Q: How can a small helical protein cover a patch of greasy and aromatic side chains while accommodating the charges scattered among them? That is the problem posed by this site on a STAS/SEC14 domain-containing protein.

The target sequence is: MITHKILTDEAVVVVIPNGPLTETDFVQLTADVDAWLATHQSLNGLLIYTKTFPGWEDFDGLLEHIKFVKDHHQKIGKVALVSDSKLATIAPRLAKHFIEAQIKTFGYDHYGSALAWLDS

The starting 91-residue minibinder is: NEEEQAAIEAEVAEQAAEVVKELIKVYEKSGMSAREFGYRVSKQFVMLGDDESGEELARAASDPNFTAEQLEATLFSIFYSILLKQAEAEQ

Co-folded model of the target and the binder:
């Protein structure tokens, strides 16, 4: 399960994973991002905010999240991973193999630094 | 230099091992055979645009005697190669 919010002033989508990812979660995220892009043309970036990653047990939901980023990478130039997870520190290097967005990891208590980096 | 390259390779090996450890946990909970899981991950690589990694994994999994140990080794080889290429590109 994920929740999301669009920060209108920053033009940033904040995503908070709270358990296994579902297709319904990504459908709602996609609809809100598409509506934003219809009126604002672009986003500064995506911020994924979680202390630890939920597990790998729901690969179908994870695949839809990765595909969403890949399909929108031309309009999402930066992804901030705000997490203390060890996998999050590996994710930027691994993800560059699949997508061209800039990806950077921040400690969970450095949310403000992540927002600043997305706005730069 | 040789010391810097060895450090990069050690870091990359640790990262690959960590990714593979998490994937093996998913495999162990899946109820799939090693072949079934190997094919599923192969399709995920292809879906994300990495046909070469997907084909490598599918080829390994085509062995009717493909084991969980071979699954782990193959995944490690694939992720090690990916992460090493990216780490070297950062230099």
């Amino acid at each position: 399960m994920i929740t999301h919010k669009i920060l209108t002033d920053e033009a940033v989508v904040v995503v908070i994973p709270n358990g296994p990812l579902t297709e319904t979660d990504f459908v709602q995220l996609t609809a809100d991002v598409d509506a934003w892009l219809a009126t604002h043309q672009s986003l500064n970036g995506l911020l994924i905010y979680t202390k630890t990653f939920p597990g790998w047990e729901d690969f179908d939901g994870l695949l839809e999240h990765i595909k969403f980023v890949k399909d929108h990478h031309q309009k999402i130039g930066k992804v901030a991973l705000v997490s203390d997870s060890k996998l999050a520190t590996i994710a930027p290097r691994l993800a560059k193999h699949f997508i061209e967005a800039q990806i950077k990891t921040f400690g969970y208590d450095h949310y403000g630094s992540a927002l600043a980096w997305l706005d730069s | 230099n040789e010391e810097e390259q060895a450090a990069i390779e050690a870091e990359v090996a640790e990262q690959a091992a960590e990714v593979v450890k998490e994937l093996i946990k998913v495999y162990e909970k899946s109820g799939m055979s090693a072949r079934e899981f190997g094919y599923r991950v192969s399709k995920q690589f292809v879906m994300l645009g990495d046909d070469e990694s997907g084909e490598e994994l599918a080829r390994a999994a085509s062995d009717p005697n493909f084991t969980a140990e071979q699954l782990e080794a193959t995944l490690f080889s694939i992720f090690y190669s990916i992460l090493l290429k990216q780490a070297e590109a950062e230099q």

A: Its helices 1, 2 and 4 lie against target residues including W56, F59, I66, I90, L94 and F98, with charged neighbours such as K70, K86 and R93. All structures and binding outcomes here come from computation rather than measurement. Mutations are always in the binder, and each trial is compared with the parent sequence, the best design so far.

Q: What happens in the first trial, V26→A/R40→Q/L48→A/E90→M?

A: It is predicted to bind far worse, and the model cannot place it reliably. The alanines shorten side chains that cover target W56 and F59 (V26) and target I66 and F98 (L48). The other mutations remove the charges that pair with target D60 and R93. Any of these losses could matter.

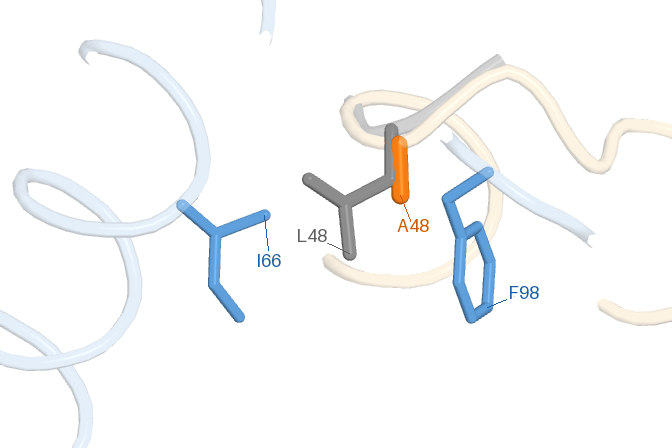
Binder L48→A beside target I66 and F98, with the old side chain gray, the new one orange and target residues blue. Each close-up shows one of several predicted models, with close polar atoms joined by dashes; the description keeps to bonds found in a majority of the models.

Q: What about E14→D?

A: This is predicted to be harmless but no improvement, so the parent sequence stays. Neither acid keeps a lasting contact with the target in this design.

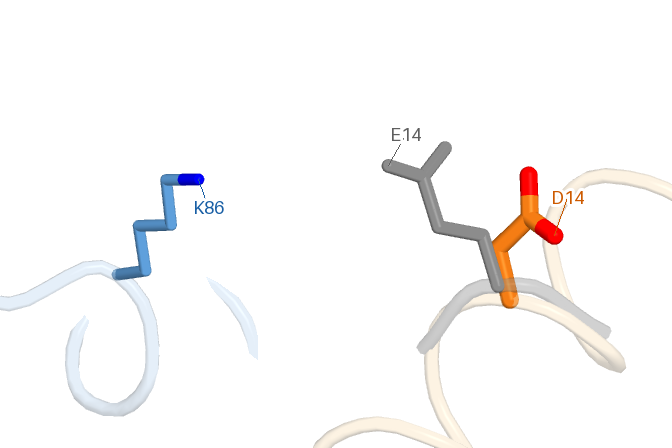
Binder E14→D near target K86.

Q: And E18→A/V19→E/V26→L/K29→R?

A: The set scores far below the parent sequence, with an uncertain binding mode. V19 rests on target I90, where a glutamate would put charge against hydrocarbon. E18 also meets target K86 and I90, and leucine adds bulk beside target W56 and F59, so the cause is unresolved.

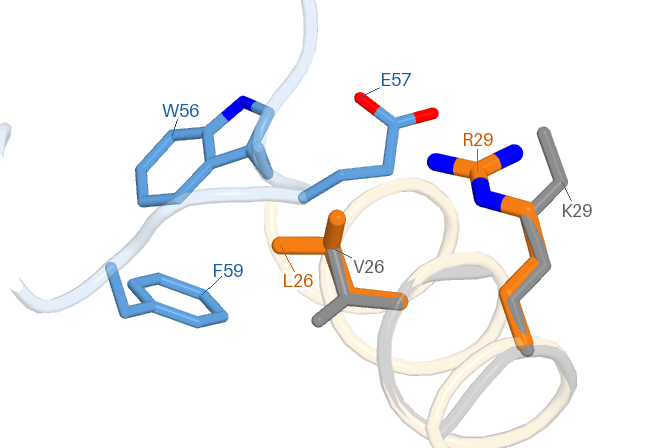
Binder V26→L/K29→R with target W56, E57 and F59.

Q: How does Q15→R/E22→D/F45→M/L48→A fare?

A: It is predicted to destabilize the complex severely, leaving no dependable structure. Q15 hydrogen-bonds to target R93, which an arginine might repel. E22, which touches target L87, is shortened, and both F45 and L48 are replaced where they meet target F98.

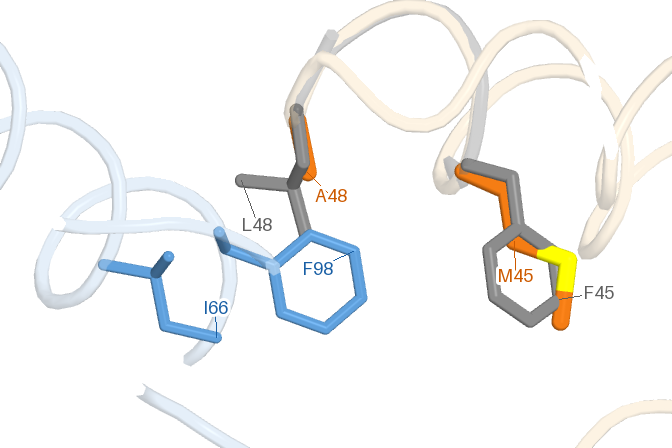
Binder L48→A/F45→M with target I66 and F98.

Q: What does Q70→D do?

A: Predicted binding is essentially unchanged, and the mutation is not kept. This helix 4 position stays clear of the target with either side chain.

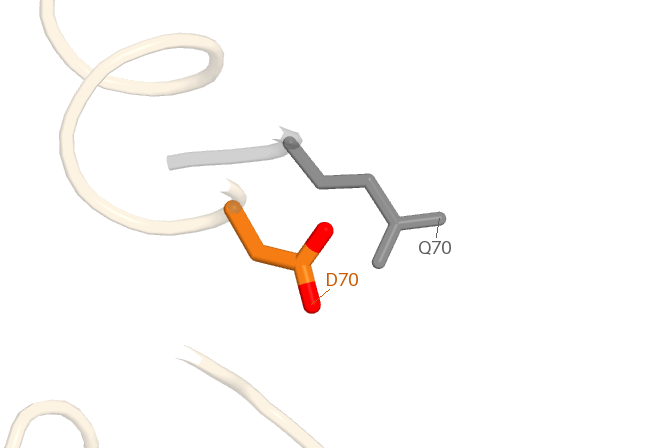
Binder Q70→D, with no target residue close enough to draw.

Q: What comes of M47→F/F79→L/S81→R/L83→I?

A: It is predicted to bind better and becomes the parent sequence. M47 has no regular partner, whereas F47 lies against target I66 and K70 and makes a backbone hydrogen bond to that lysine. An aromatic ring suits both isoleucine and the hydrocarbon stem of lysine. L79 only grazes target L94, I83 keeps target L94 but gives up I90 and R93, and R81 stays out of contact.

Elsewhere, V19 gains target L94, E22 gains target F53, and K29 bonds to the backbone of target W56. Lost are L23's contact with target F59, R40's salt bridge to target D60, and L48's backbone bond to target K70. No mutation can be credited alone.

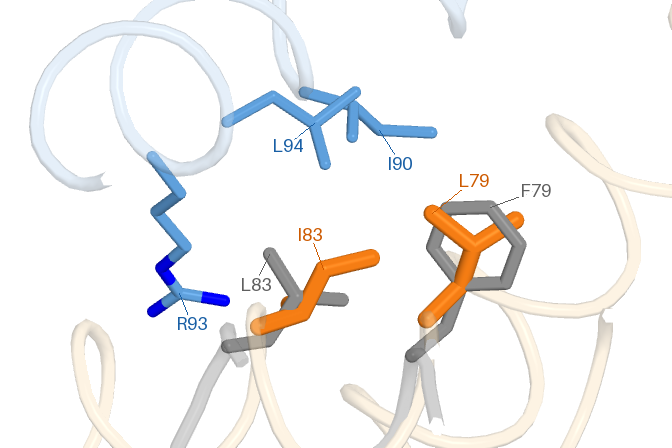
Binder L83→I/F79→L with target I90, R93 and L94.

Q: Where does E14→D/V19→P/K29→E/L48→N lead?

A: To a score far below the parent sequence, and no clear docking. Proline probably disrupts helix 1, and asparagine brings a polar group against target I66 and F98. Glutamate cannot donate K29's hydrogen bonds to the backbone of target W56 and E57. E14 now pairs with target K86, so shortening it may also matter.

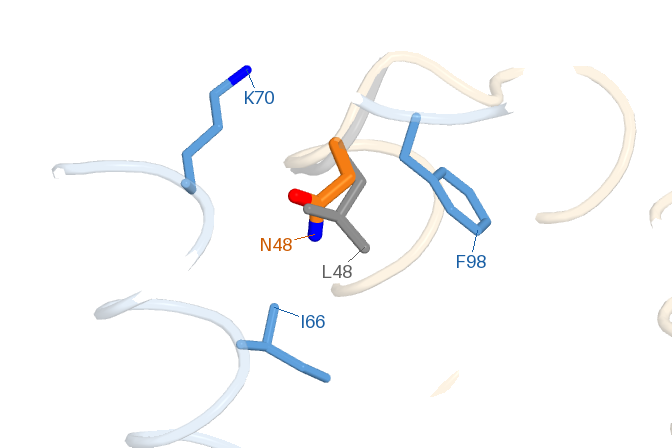
Binder L48→N with target I66, K70 and F98.

Q: What about Q15→F/E22→V/K29→M/D50→H?

A: Together they are predicted to be very harmful, and the binder's position becomes uncertain. They replace polar groups that bond to target R93 (Q15), the target backbone (K29) and target H97 (D50). Valine also has less reach than E22 toward target F53 and L87.

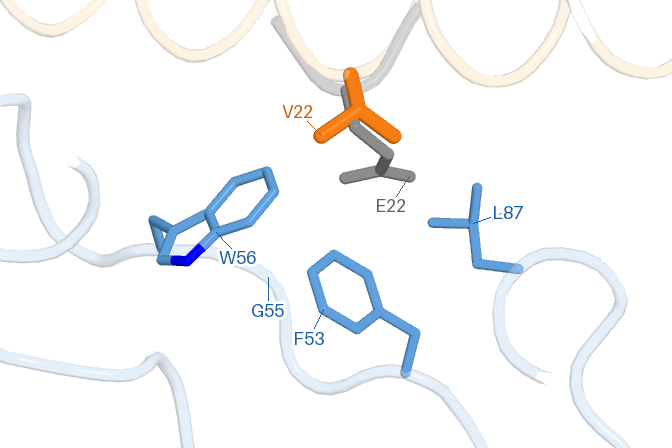
Binder E22→V with target F53, W56 and L87.

Q: And E18→K/R40→I/F47→Y/I83→T?

A: Much worse binding is predicted, without a trustworthy arrangement. Lysine puts a like charge where E18 pairs with target K86, and threonine adds polarity against target L94. R40's contact with target F59 and F47's fit against target I66 and K70 may suffer too.

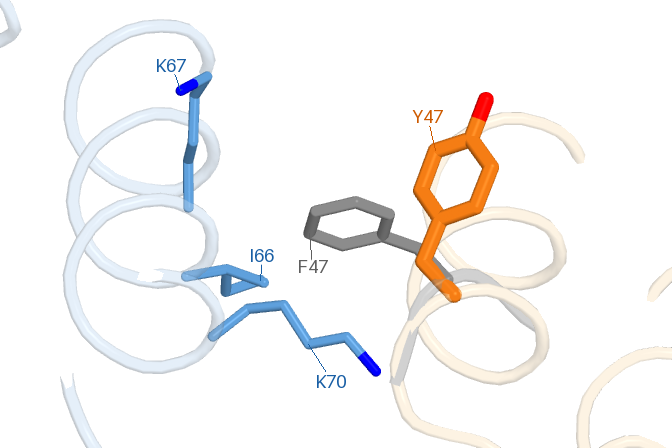
Binder F47→Y with target I66, K67 and K70.

Q: What is the result of F37→R/F47→V/I82→V/E90→Q?

A: It scores far below the parent sequence, and the binder sits differently. R37 loses the phenylalanine's contact with target F59, and Q90 loses the salt bridge to target R93. V47 meets target E64 and K67 instead of I66 and K70, while position 82 moves from target H97 to F98. These new contacts apparently fail to compensate.

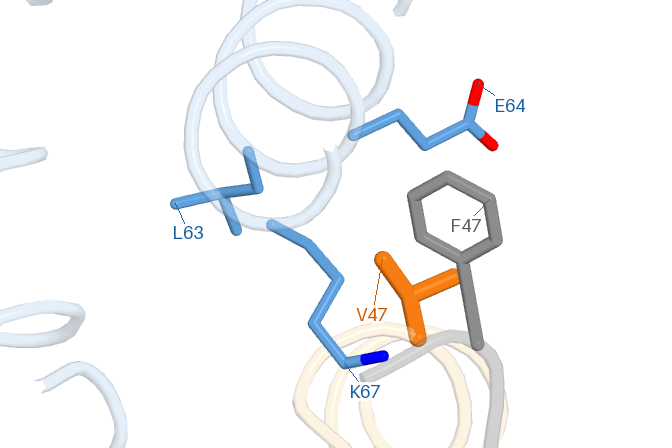
Binder F47→V with target L63, E64 and K67.

Q: How does E72→R do?

A: It is predicted to destabilize the complex greatly, with no convincing placement. E72 has no persistent target partner, so the contacts do not explain this. The charge reversal might disturb the binder's own fold.

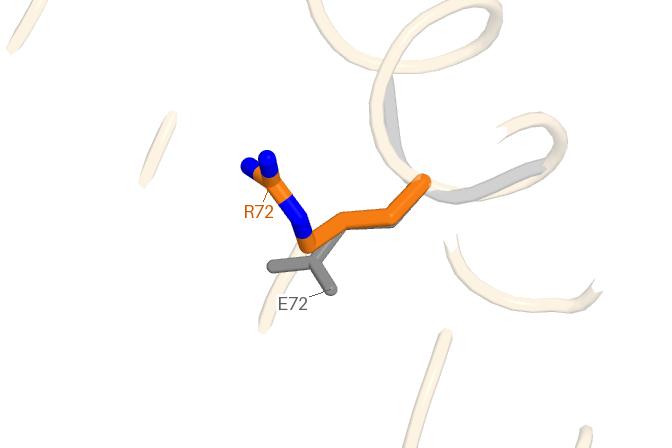
Binder E72→R, with no target residue close enough to draw.

Q: And R40→Y?

A: This mutation alone is predicted to bind far worse, and the model settles on no binding mode. R40 leans on target F59. A flexible arginine may fit there in a way that a rigid ring cannot, even beside an aromatic partner.

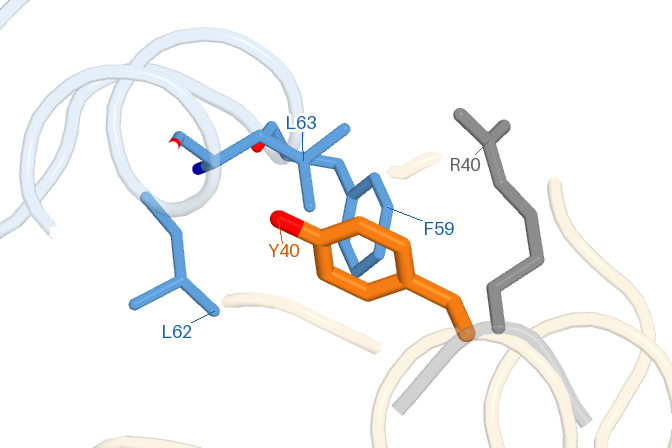
Binder R40→Y with target F59, L62 and L63.

Q: What happens with E11→N/L23→I/M32→D/A87→E?

A: The combination is predicted to be strongly harmful, leaving the docking in doubt. Asparagine removes the charge that pairs E11 with target R93, and aspartate puts charge where M32 covers target F59. L23 only brushes target W56 and L62, and A87 sits against target R93. Their separate effects are unknown.

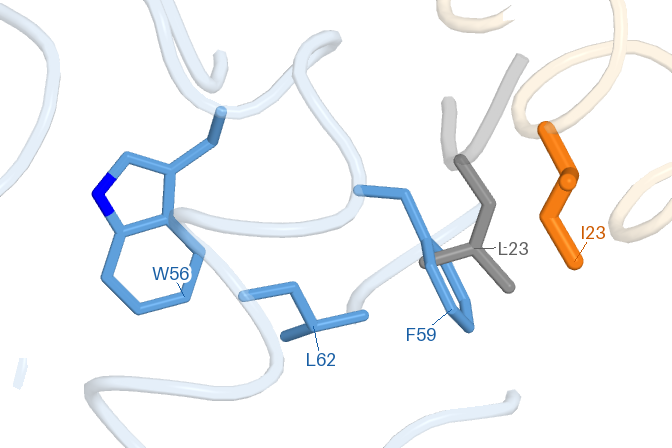
Binder L23→I with target W56, F59 and L62.

Q: What does E18→V do?

A: It is predicted to stabilize the complex and joins the parent sequence. E18 touches target K86 and forms a salt bridge with it. Valine gives up the bridge but stays against that lysine and adds target L87 and I90. E22 loses target L87 and D50 loses target F98. Covering nonpolar surface here seems worth more than an exposed ion pair.

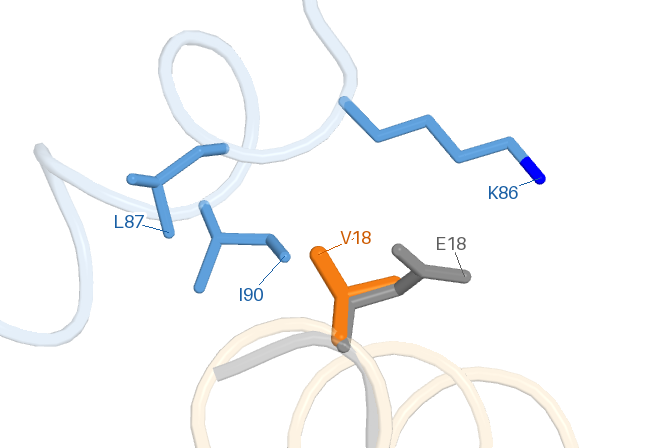
Binder E18→V with target K86, L87 and I90.

Q: How about Q15→R/E22→R/A87→I/E90→N?

A: It scores far below the parent sequence and cannot be positioned with confidence. Near target R93, it adds positive charge at 15, adds bulk at 87 and removes E90's acid, a plausibly poor combination. E22's contact with target F53 is also at risk.

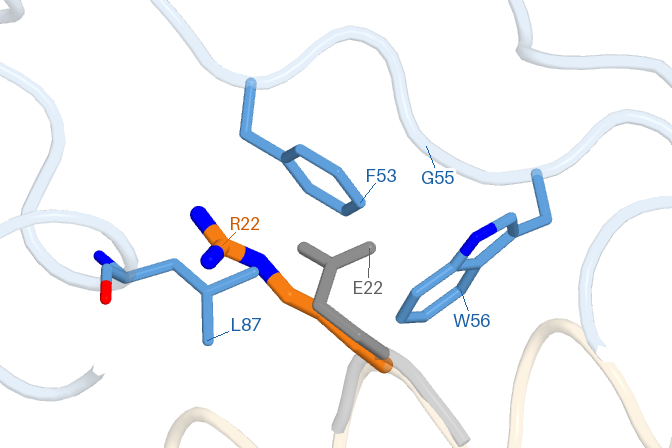
Binder E22→R with target F53, W56 and L87.

Q: And E11→K/F45→Y/F47→M/A87→Q?

A: This is predicted to bind much worse. K11 loses the salt bridge to target R93. M47 only skims target K67, whereas F47 covers target I66, K67 and K70 and bonds to that last residue. K29's bond to target E57 and Q44's contact with target I66 also disappear. Y45 keeps target F98, D50 regains it, and Q87 hydrogen-bonds to target R93, but these appear insufficient.

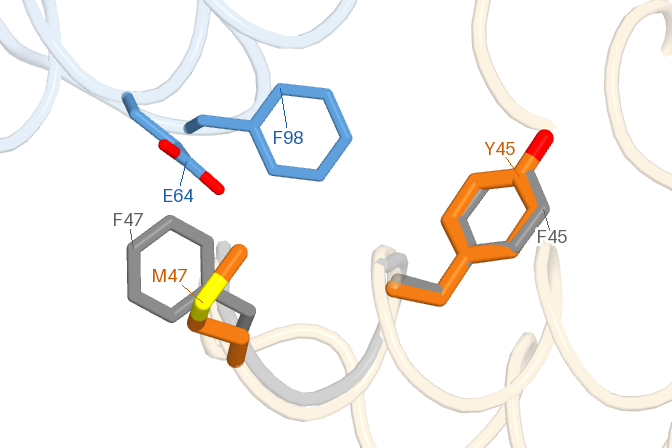
Binder F47→M/F45→Y with target E64 and F98.

Q: What follows from V18→E/V20→A/F47→Y/D50→S?

A: A large destabilization is predicted, with no reliable model of the complex. Glutamate undoes the favourable valine at 18, tyrosine adds a hydroxyl near target I66, K67 and K70, and serine may not preserve D50's bond to target H97. V20 has no stable target contact, though it could support the fold.

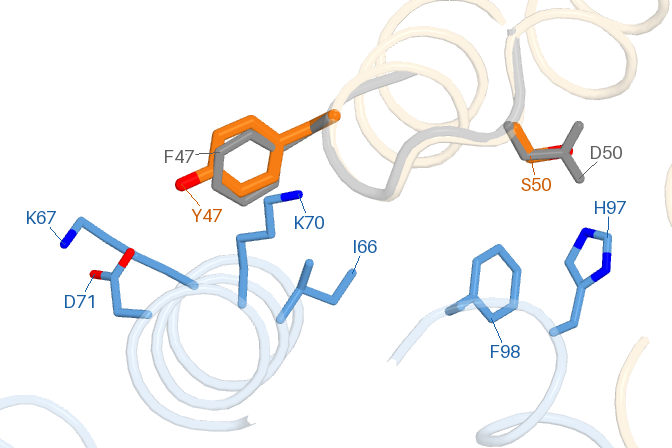
Binder F47→Y/D50→S with target I66, K70 and H97.

Q: What about Q86→A?

A: It is predicted to be harmless, scoring about level with the parent sequence, and is not carried forward. Alanine keeps target R93 but loses K96. I82 gains target F98 and I83 gains target R93, while V18 loses target L87, so the changes may offset one another.

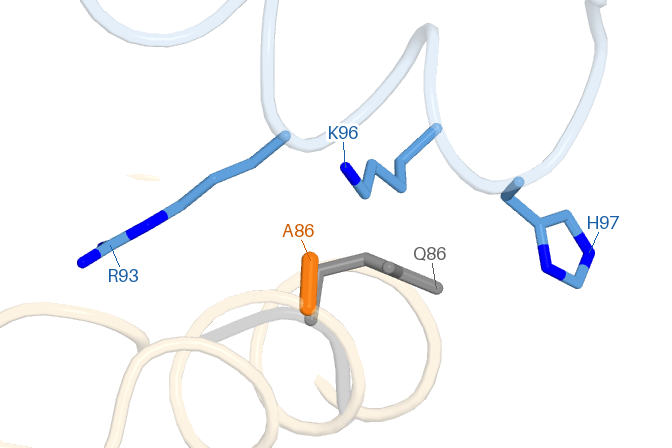
Binder Q86→A with target R93, K96 and H97.

Q: Which design is best overall?

A: The one carrying E18→V/M47→F/F79→L/S81→R/L83→I. It is predicted to bind far better than the start, with a confidently modelled interface.

Its sequence is: NEEEQAAIEAEVAEQAAVVVKELIKVYEKSGMSAREFGYRVSKQFVFLGDDESGEELARAASDPNFTAEQLEATLFSILYRIILKQAEAEQ

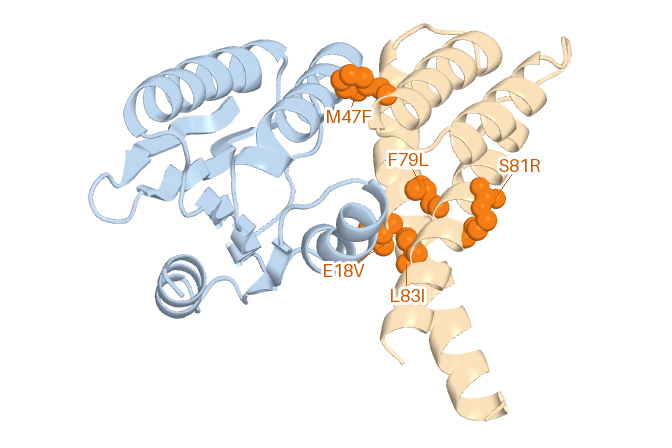
The whole final complex, with the target pale blue, the binder pale orange and side chains that differ from the start as orange spheres.

Q: What does this target want from a binder?

A: The predictions favor nonpolar coverage with polar partners at the edges. Binder V18 and V19 supply compact hydrocarbon for target L87 and I90, with V19 and I83 meeting target L94. V26, M32, F37 and the flexible R40 surround target F59. F47 and L48 cover target I66 and K70, while F45 and L48 meet target F98. Around these, acidic E11 and E90 and polar Q15 engage target R93, D50 bonds to target H97, and K29 donates to the target backbone.

The clearest single lessons are to prefer valine to glutamate at 18 and to avoid tyrosine at 40 and arginine at 72, while Q86 tolerates trimming. More tentatively, since these mutations come in groups, the predictions disfavor putting charge against the nonpolar patches, replacing F47 or L48, and removing the acids or adding positive charge near target R93.